# Substitutions at the interface of an antibody Fv with an ArsR family regulator

Target, a bacterial ArsR family transcriptional regulator: MDAAEAIAEKADIAADFMSGLANVHRLRILCELAQGERSVTAIIEATGIAQTSVSQHLAKLKKEGIVDFRREHRTLHYFIADPAVVDIMAILYTKFCKA

Starting antibody Fv: VH: DVQLQESGPSLVKPSQTLSLTCSVTGDVSLVVLLSWIRKFPGNRLEYMGFVLLMGQKYYNPSLKSRISITRDTSKNQYYLDLNSVTTEDTATYYCANLLYGYWGQGTLVTVSA VL: DIVLTQSPATLSVTPGNSVSLSCRASQSVGSALHWYQQKSHESPRLLIKYASILESGIPSRFSGSGSGTDFTLSINSVETEDFGMYFCQQSYTFPLTFGGGTKLEIK

Backbone model:
């Protein structure tokens, strides 16, 4: 099976993955997580996005495997868990954030 | 072009901390993600962890709390610290950007009494 | 952790013949499987990215195929410069893991 046929067979899966990234609020959340693990409170403070919206975006990102959390006492610390997304954030930084 | 070069001691005694530096030269803007990998005698490769220039870090659970990966953006340098080493930590240590396939030349670190 | 099992451990070949190296993952890695060559006293050299994408500067006699759990690196008409170690590596999930390697040697 060649690469073009393989990609076409996975188009629905790839589109779902890309939809997880294609949102300004989710990208801003990921930009915070690219700096280190963050609690929901820290994400709210850094982004200015409403708490319920941050929680919904994190749930979507977690469902897609893009983020995960570790528990410390009563606090969840989120981080980017998908190696492909770590790579994507590095590429986005190079393309858009270099002066 | 990007060049990665590992530096540090070639001999470390058991229970000490192994400390290595990775220096980045050339088009340093391409190295935003830096990983450390080691190759044991017998050709087994182990992924140790990464640091993003932005700050996120990841450490292989196999190294638990012994590992620290840091960076100094002003010097274009990345660092590896591995605490409480034993002879089983004897390996060739590489820094690499796996996204673009850049590897340093590697540095052999021997842990011996 | 995803275990990558490479076979055979050693492959002896006469230059000019073609070979295939196998990498099997303990669970699906999609297409996030990469191939490296490492010659004596050198750093790993990336050959194939994402199962089948040939890196710039790598001879076209190298090719990769597979997805999910079973992957193959093929070398059509092996040349003397191709002898050395070959490793597969997955980037589907952390920690990233490497296969145990296949040694390609002259028969």
């Amino acid at each position: 099976m060649d690469a073009a046929e393989a990609i076409a067979e996975k188009a629905d899966i790839a589109a779902d993955f890309m939809s997880g990234l294609a949102n300004v609020h989710r990208l801003r959340i990921l930009c915070e997580l690219a700096q280190g693990e963050r609690s929901v409170t820290a994400i709210i403070e850094a982004t200015g996005i409403a708490q319920t919206s941050v929680s919904q975006h994190l749930a979507k990102l977690k469902k897609e495997g893009i983020v995960d959390f570790r528990r410390e006492h009563r606090t969840l610390h989120y981080f980017i868990a998908d190696p492909a997304v770590v790579d994507i954030m590095a590429i986005l930084y190079t393309k858009f954030c270099k002066a | 072009d990007v060049q990665l070069q590992e530096s540090g001691p070639s001999l470390v005694k058991p229970s000490q901390t192994l400390s290595l530096t990775c220096s980045v030269t050339g088009d340093v803007s391409l190295v935003v993600l830096l990983s450390w990998i080691r190759k044991f005698p017998g050709n087994r490769l182990e992924y140790m962890g990464f640091v993003l220039l932005m700050g996120q870090k990841y450490y292989n659970p196999s190294l638990k709390s012994r590992i620290s990966i840091t960076r100094d953006t002003s010097k274009n340098q990345y660092y590896l610290d591995l605490n409480s080493v034993t002879t089983e930590d004897t390996a060739t240590y590489y820094c690499a950007n796996l996204l673009y396939g850049y590897w340093g030349q590697g540095t052999l670190v021997t842990v011996s009494a | 952790d995803i275990v990558l099992t490479q076979s055979p451990a050693t492959l002896s070949v006469t230059p000019g013949n073609s070979v295939s190296l196998s990498c099997r993952a303990s669970q699906s890695v999609g297409s996030a499987l990469h191939w490296y060559q490492q010659k004596s006293h050198e750093s790993p050299r990336l050959l194939i990215k994402y199962a089948s994408i040939l890196e710039s500067g790598i001879p076209s006699r190298f090719s990769g195929s597979g997805s999910g759990t079973d992957f193959t690196l093929s070398i059509n008409s092996v040349e003397t410069e191709d002898f050395g170690m070959y490793f597969c590596q997955q980037s589907y999930t952390f920690p990233l893991t490497f296969g145990g390697g296949t040694k390609l040697e002259i028969k």

The starting Fv rested on a largely nonpolar, helical surface that included A34 and a stretch carrying P83, V86, A90, I91 and Y93. VH supplied most of the contacts, while CDR-L3 of VL lay against the P83 end. Every structure here was modelled, and each statement about binding is a prediction computed from the modelled interface, not a measurement.

Numbering is sequential along each chain. Antibody residues are marked VH or VL, and unmarked residues belong to the target. Each mutant was made from, and compared with, the best design up to that point, called the parent.

## CDR-H2 and the neighbouring loops

Mutant 1 combined Q to M at position 56 of VH with Y to K at position 92 and F to Y at position 94 of VL. It was predicted to improve binding and became the parent. In CDR-H2, VH Q56 had hydrogen-bonded to the backbone of I80. VH M56 instead packed against I80 and V86, kept the backbone hydrogen bond and packing with A34, and added a backbone bond to Q35. In CDR-L3, VL K92 only grazed D82 and P83, and VL Y94 retained P83 and V86 but lost A81. Methionine plausibly suited its nonpolar neighbours, although no substitution was tested alone.

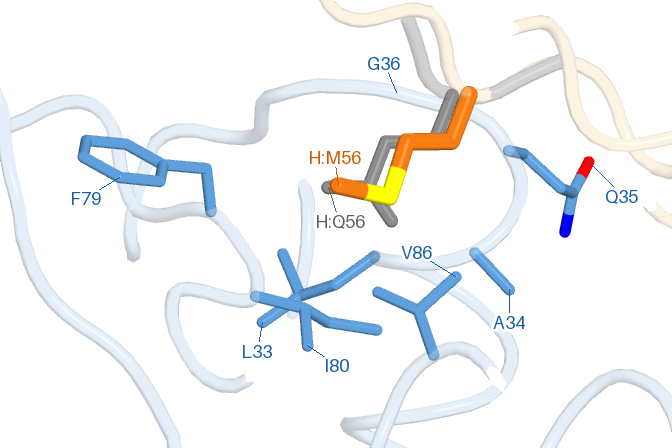
Q to M at position 56 of VH near A34, Q35, I80 and V86, with the old side chain gray, the new one orange and target residues blue. Each close-up shows one of several predicted models, with close polar atoms joined by dashes; the discussion ignores those that don't recur across predictions.

Mutant 2 carried L to K at position 33, M to K at position 54 and M to R at position 56 of VH, plus Y to F at position 94 of VL. By the model, it was far less likely to bind. No reliable pose emerged, so the new contacts could not be read. The replaced VH residues had covered A34, I80, V86, M89 and Y93, and placing positive charges on that nonpolar surface was a likely cause.

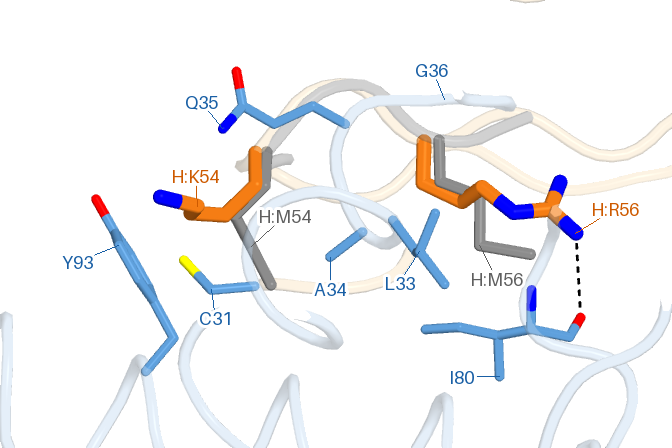
M to R at position 56 and M to K at position 54 of VH, near C31, A34, I80 and Y93.

In mutant 3, L to R at position 30 of VH left predicted binding about the same. This CDR-H1 leucine had only brushed T94, and arginine made no lasting contact, suggesting a position outside the main interface.

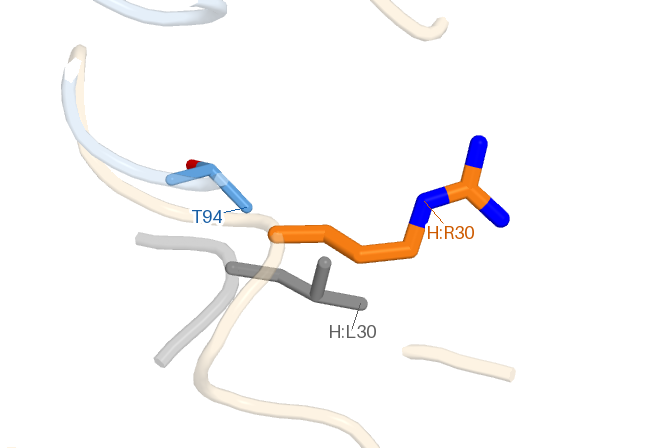
L to R at position 30 of VH, shown with T94.

G to T at position 55 of VH made mutant 4 much less likely to bind, by the model. The CDR-H2 glycine had lightly touched A34, Q35 and G36. Threonine packed against Q35, but VH L52 and VH M54 both left A34, and VH M54 also left M89. New contacts from VH L33 and VH L52 to A90 did not compensate. Glycine, being small and able to adopt unusual backbone angles, may have let the loop settle closely over A34.

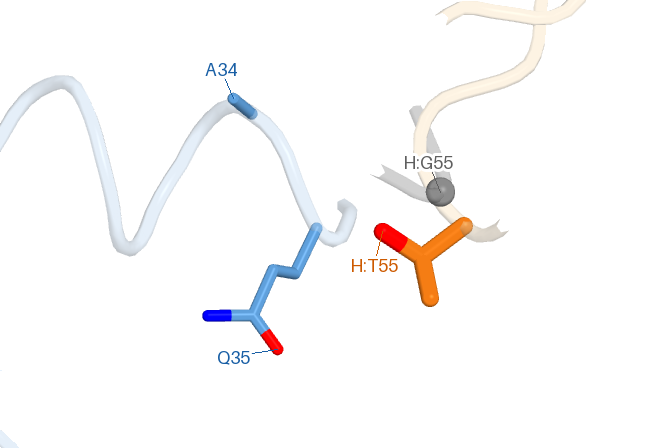
G to T at position 55 of VH, beside A34 and Q35.

Mutant 5 introduced L to K at position 30 and L to F at position 52 of VH, with G to D at position 30 and Y to N at position 50 of VL. The set was predicted to improve binding, and all four substitutions were carried forward. Where VH L52 had packed on A34, the larger VH F52 also reached M89 and A90, while VH M54 exchanged M89 for Q35. VH K30, VL D30 and VL N50 had no persistent target contact. The aromatic ring was thus the likeliest contributor, though this mutant did not isolate it.

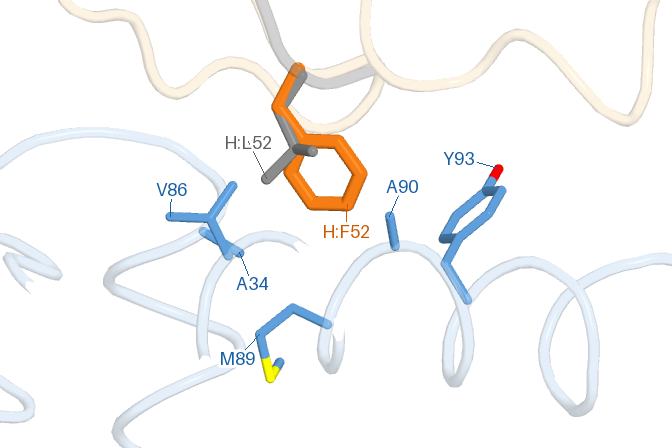
L to F at position 52 of VH, with A34, V86, M89, A90 and Y93.

With L to I at position 53 of VH, mutant 6 was more likely to bind, by the model, and replaced the parent. Both isomers packed against Y93 from CDR-H2. Elsewhere, VH S29 gained packing and a hydrogen bond with K98. Branching nearer the backbone may have subtly repositioned the loops, but the contacts at the substituted position did not explain the gain.

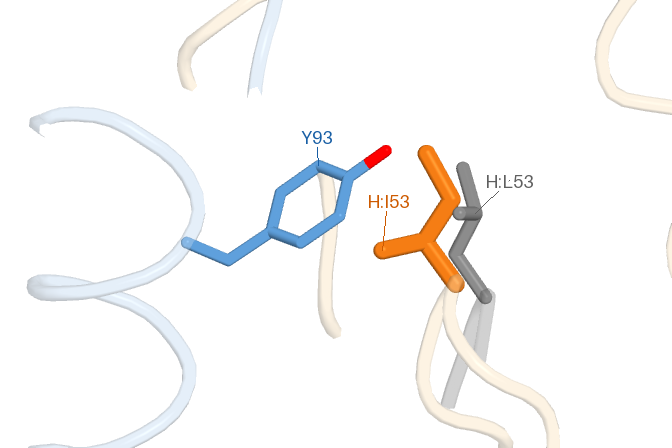
L to I at position 53 of VH, next to Y93.

Mutant 7, M to F at position 56 of VH, was predicted to impair binding severely. Phenylalanine kept the backbone hydrogen bond to A34 and the packing on A34 and I80, but touched G36 and F79 in place of V86. VH F52 also lost its contact with Y93, and VH S29 left K98. The rigid ring probably could not follow methionine's path toward V86, so nonpolar character alone was not enough.

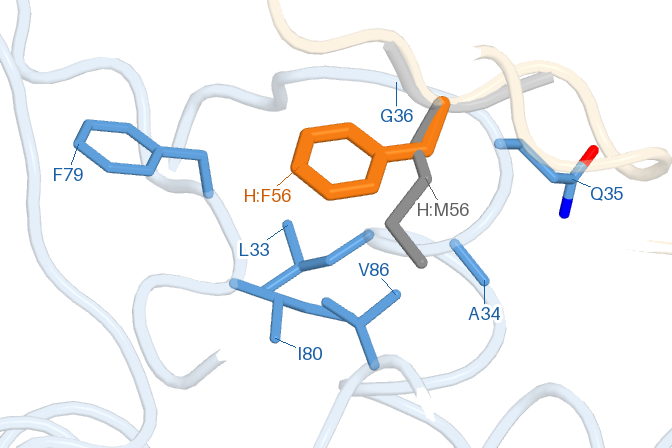
M to F at position 56 of VH, among A34, G36, F79, I80 and V86.

## The surface around V86 and D87

Mutant 8 joined F to D at position 50 and Y to F at position 100 of VH with S to D at position 91 of VL. Together they were predicted to impair binding greatly. VH F50 had packed on V86, which aspartate no longer reached, and VH F100 lost the tyrosine's faint contact with I91. VL D91 brought a negative charge close to D87, whereas serine had merely grazed P83. Packing was also lost between VL Y94 and V86, VH L33 and A90, and VH F52 and Y93. Both an uncovered V86 and charge repulsion could have contributed.

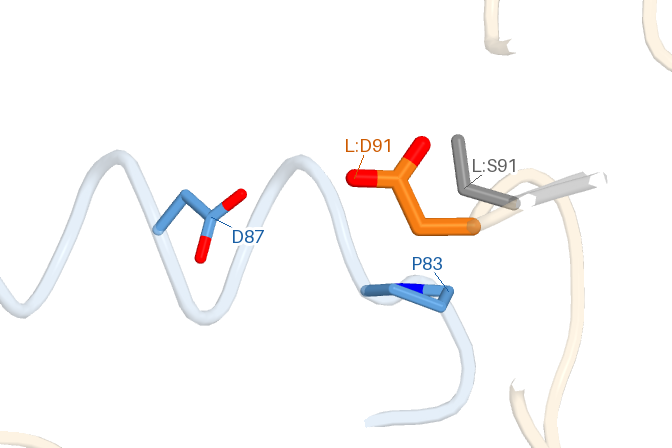
S to D at position 91 of VL, with P83 and D87.

## The rim of the site

For mutant 9, S to E at position 29 of VH produced no clear change in predicted binding, and the parent was kept. Glutamate packed against K98 but lacked the hydrogen bond that serine had made from CDR-H1. The opposite charges formed no salt bridge in the model.

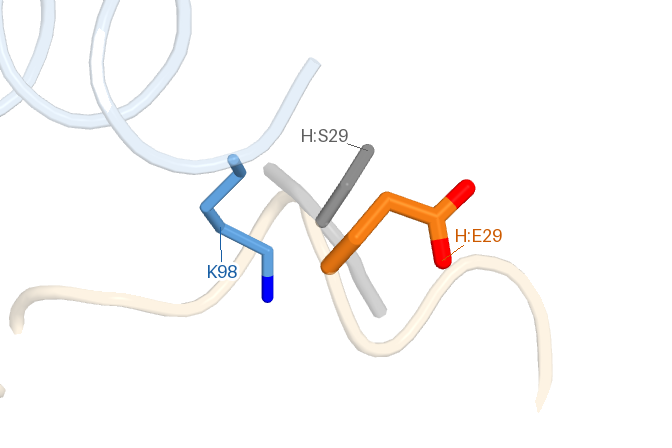
S to E at position 29 of VH, shown with K98.

Mutant 10, M to Q at position 54 of VH, was about as likely to bind as the parent, by the model. Methionine had packed on C31, A34, Q35 and Y93, of which glutamine kept only Y93. The hydrogen bond from VH S29 to K98 also disappeared. The position apparently tolerated a neutral polar side chain of similar length, despite the reduced packing.

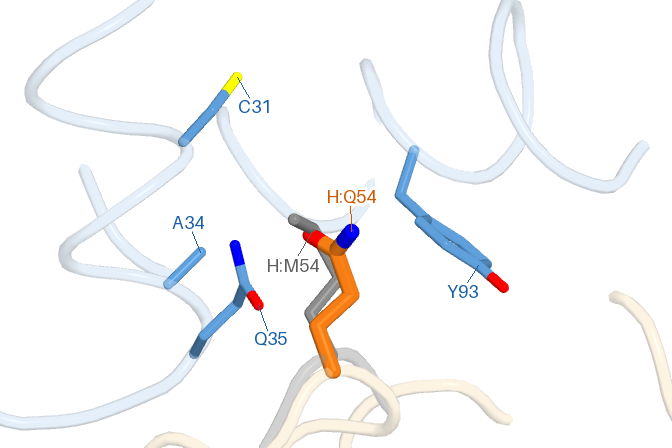
M to Q at position 54 of VH, near C31, A34, Q35 and Y93.

S to R at position 52 of VL left the prediction for mutant 11 essentially unchanged. The CDR-L2 serine had made no steady contact, whereas arginine reached M1. Chain ends are often mobile, which may explain why this contact added nothing.

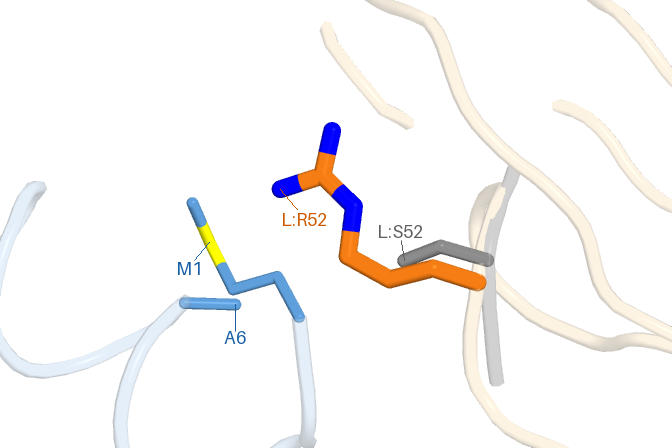
S to R at position 52 of VL, with M1 and A6.

## CDR-H2 and CDR-L3 together

Mutant 12 carried F to N at position 52, G to N at position 55 and L to A at position 99 of VH, with Y to W at position 94 of VL. The model rated it far less likely to bind. VH F52 had covered A34, M89, A90 and Y93, but asparagine only skimmed V86 and A90. VH N55 made no stable contact, and in CDR-H3, VH A99 gave up leucine's packing on D87 and I91. VL W94 retained P83 without the tyrosine's contacts to A81 and V86. VH V32 also left Y93. Such widespread loss of packing fitted the outcome but singled out no substitution.

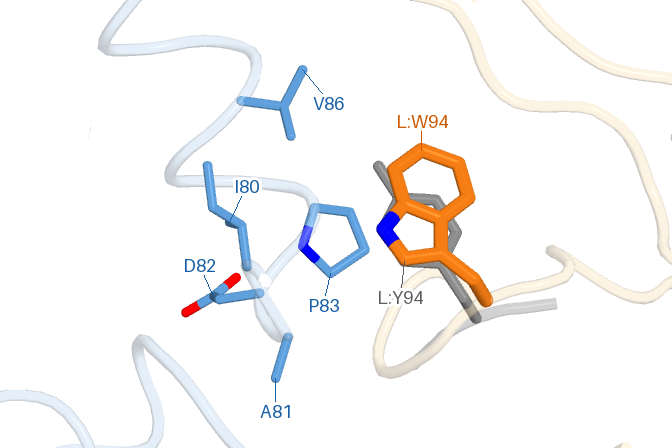
Y to W at position 94 of VL, near A81, P83 and V86.

Mutant 13 combined M to V at position 54 of VH with S to G at position 91 and Y to Q at position 94 of VL, and was predicted to impair binding. VH V54 kept A34, Q35 and Y93 but lost C31, and VL G91 grazed P83 as serine had. VL Q94 made only slight contact with P83, where tyrosine had covered A81, P83 and V86, and VL L96 also left P83. Weaker CDR-L3 packing was a plausible explanation, though it was not tested separately.

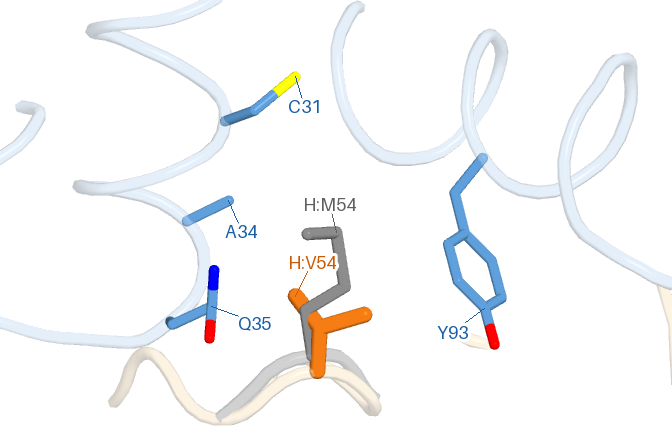
M to V at position 54 of VH, with C31, A34, Q35 and Y93.

## CDR-L2 and the A34–K98 face

In mutant 14, I to V at position 53 of VL had no appreciable effect on predicted binding. Neither CDR-L2 side chain engaged the target steadily. VH S29 lost contact with K98 altogether, suggesting that this pairing mattered little.

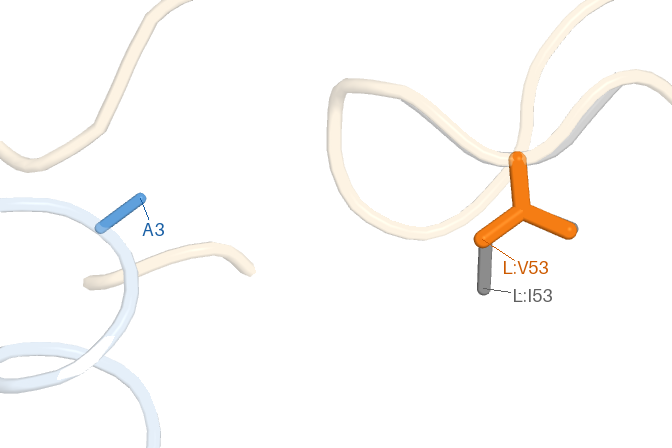
I to V at position 53 of VL, shown with A3.

F to I at position 52 of VH made mutant 15 less likely to bind, by the model. Isoleucine held A90 but not A34, M89 or Y93. VH M54 shifted from C31 and Q35 toward M89, and VL Y94 left A81. This single substitution supported the inference that the broad ring spanned the site better than a smaller aliphatic side chain.

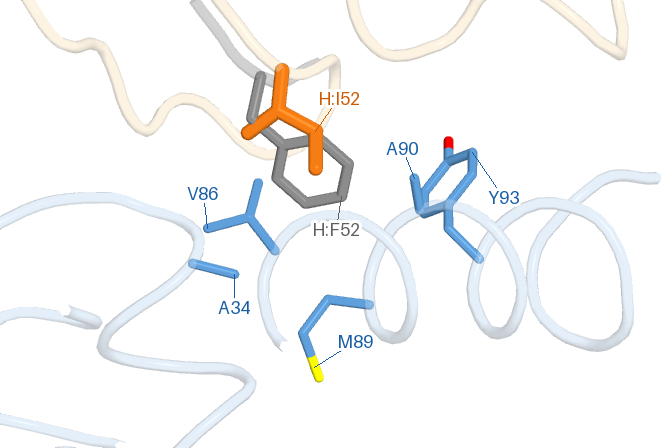
F to I at position 52 of VH, among A34, V86, M89, A90 and Y93.

Mutant 16, S to D at position 29 of VH, was predicted neither to improve nor to impair binding. Aspartate lost serine's hydrogen bond and packing with K98 and only brushed T94. Like glutamate, it drew no evident benefit from the nearby lysine.

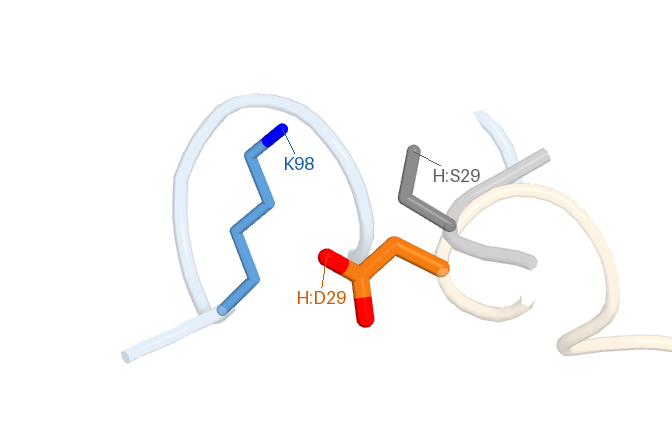
S to D at position 29 of VH, shown with K98.

## The resulting interface

The best design overall was mutant 6: VH: DVQLQESGPSLVKPSQTLSLTCSVTGDVSKVVLLSWIRKFPGNRLEYMGFVFIMGMKYYNPSLKSRISITRDTSKNQYYLDLNSVTTEDTATYYCANLLYGYWGQGTLVTVSA VL: DIVLTQSPATLSVTPGNSVSLSCRASQSVDSALHWYQQKSHESPRLLIKNASILESGIPSRFSGSGSGTDFTLSINSVETEDFGMYFCQQSKTYPLTFGGGTKLEIK

It carried K30, F52, I53 and M56 in VH, and D30, N50, K92 and Y94 in VL. By the model, it was far more likely to bind than the starting Fv, and its interface was predicted with confidence.

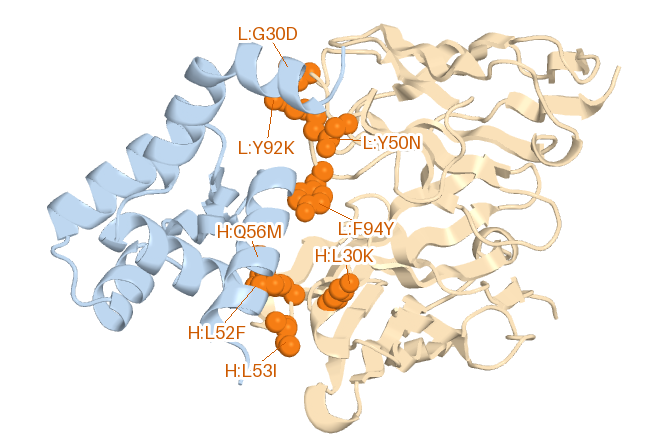
The whole final complex, with the target pale blue, the Fv pale orange and side chains that differ from the start as orange spheres.

The predictions favored close nonpolar packing, led by CDR-H2. They preferred an aromatic VH F52 across A34, M89, A90 and Y93, a branched VH I53 against Y93, glycine at VH position 55, and a flexible VH M56 reaching I80 and V86 while its backbone bonded to A34. VH V32, VH L33, VH F50 and VH L99 covered the helix from V86 to Y93, with VL Y94 and VL L96 over P83, although their individual contributions were not isolated. VH positions 29, 30 and 54 and VL positions 52 and 53 tolerated the single substitutions tried.

The predictions argued against threonine at VH position 55, phenylalanine at VH position 56 and a smaller side chain in place of VH F52. On the weaker evidence of combined substitutions, they also disfavored charges on the nonpolar surface, an acidic residue beside D87, and replacements for VL Y94 that left A81 and V86 uncovered.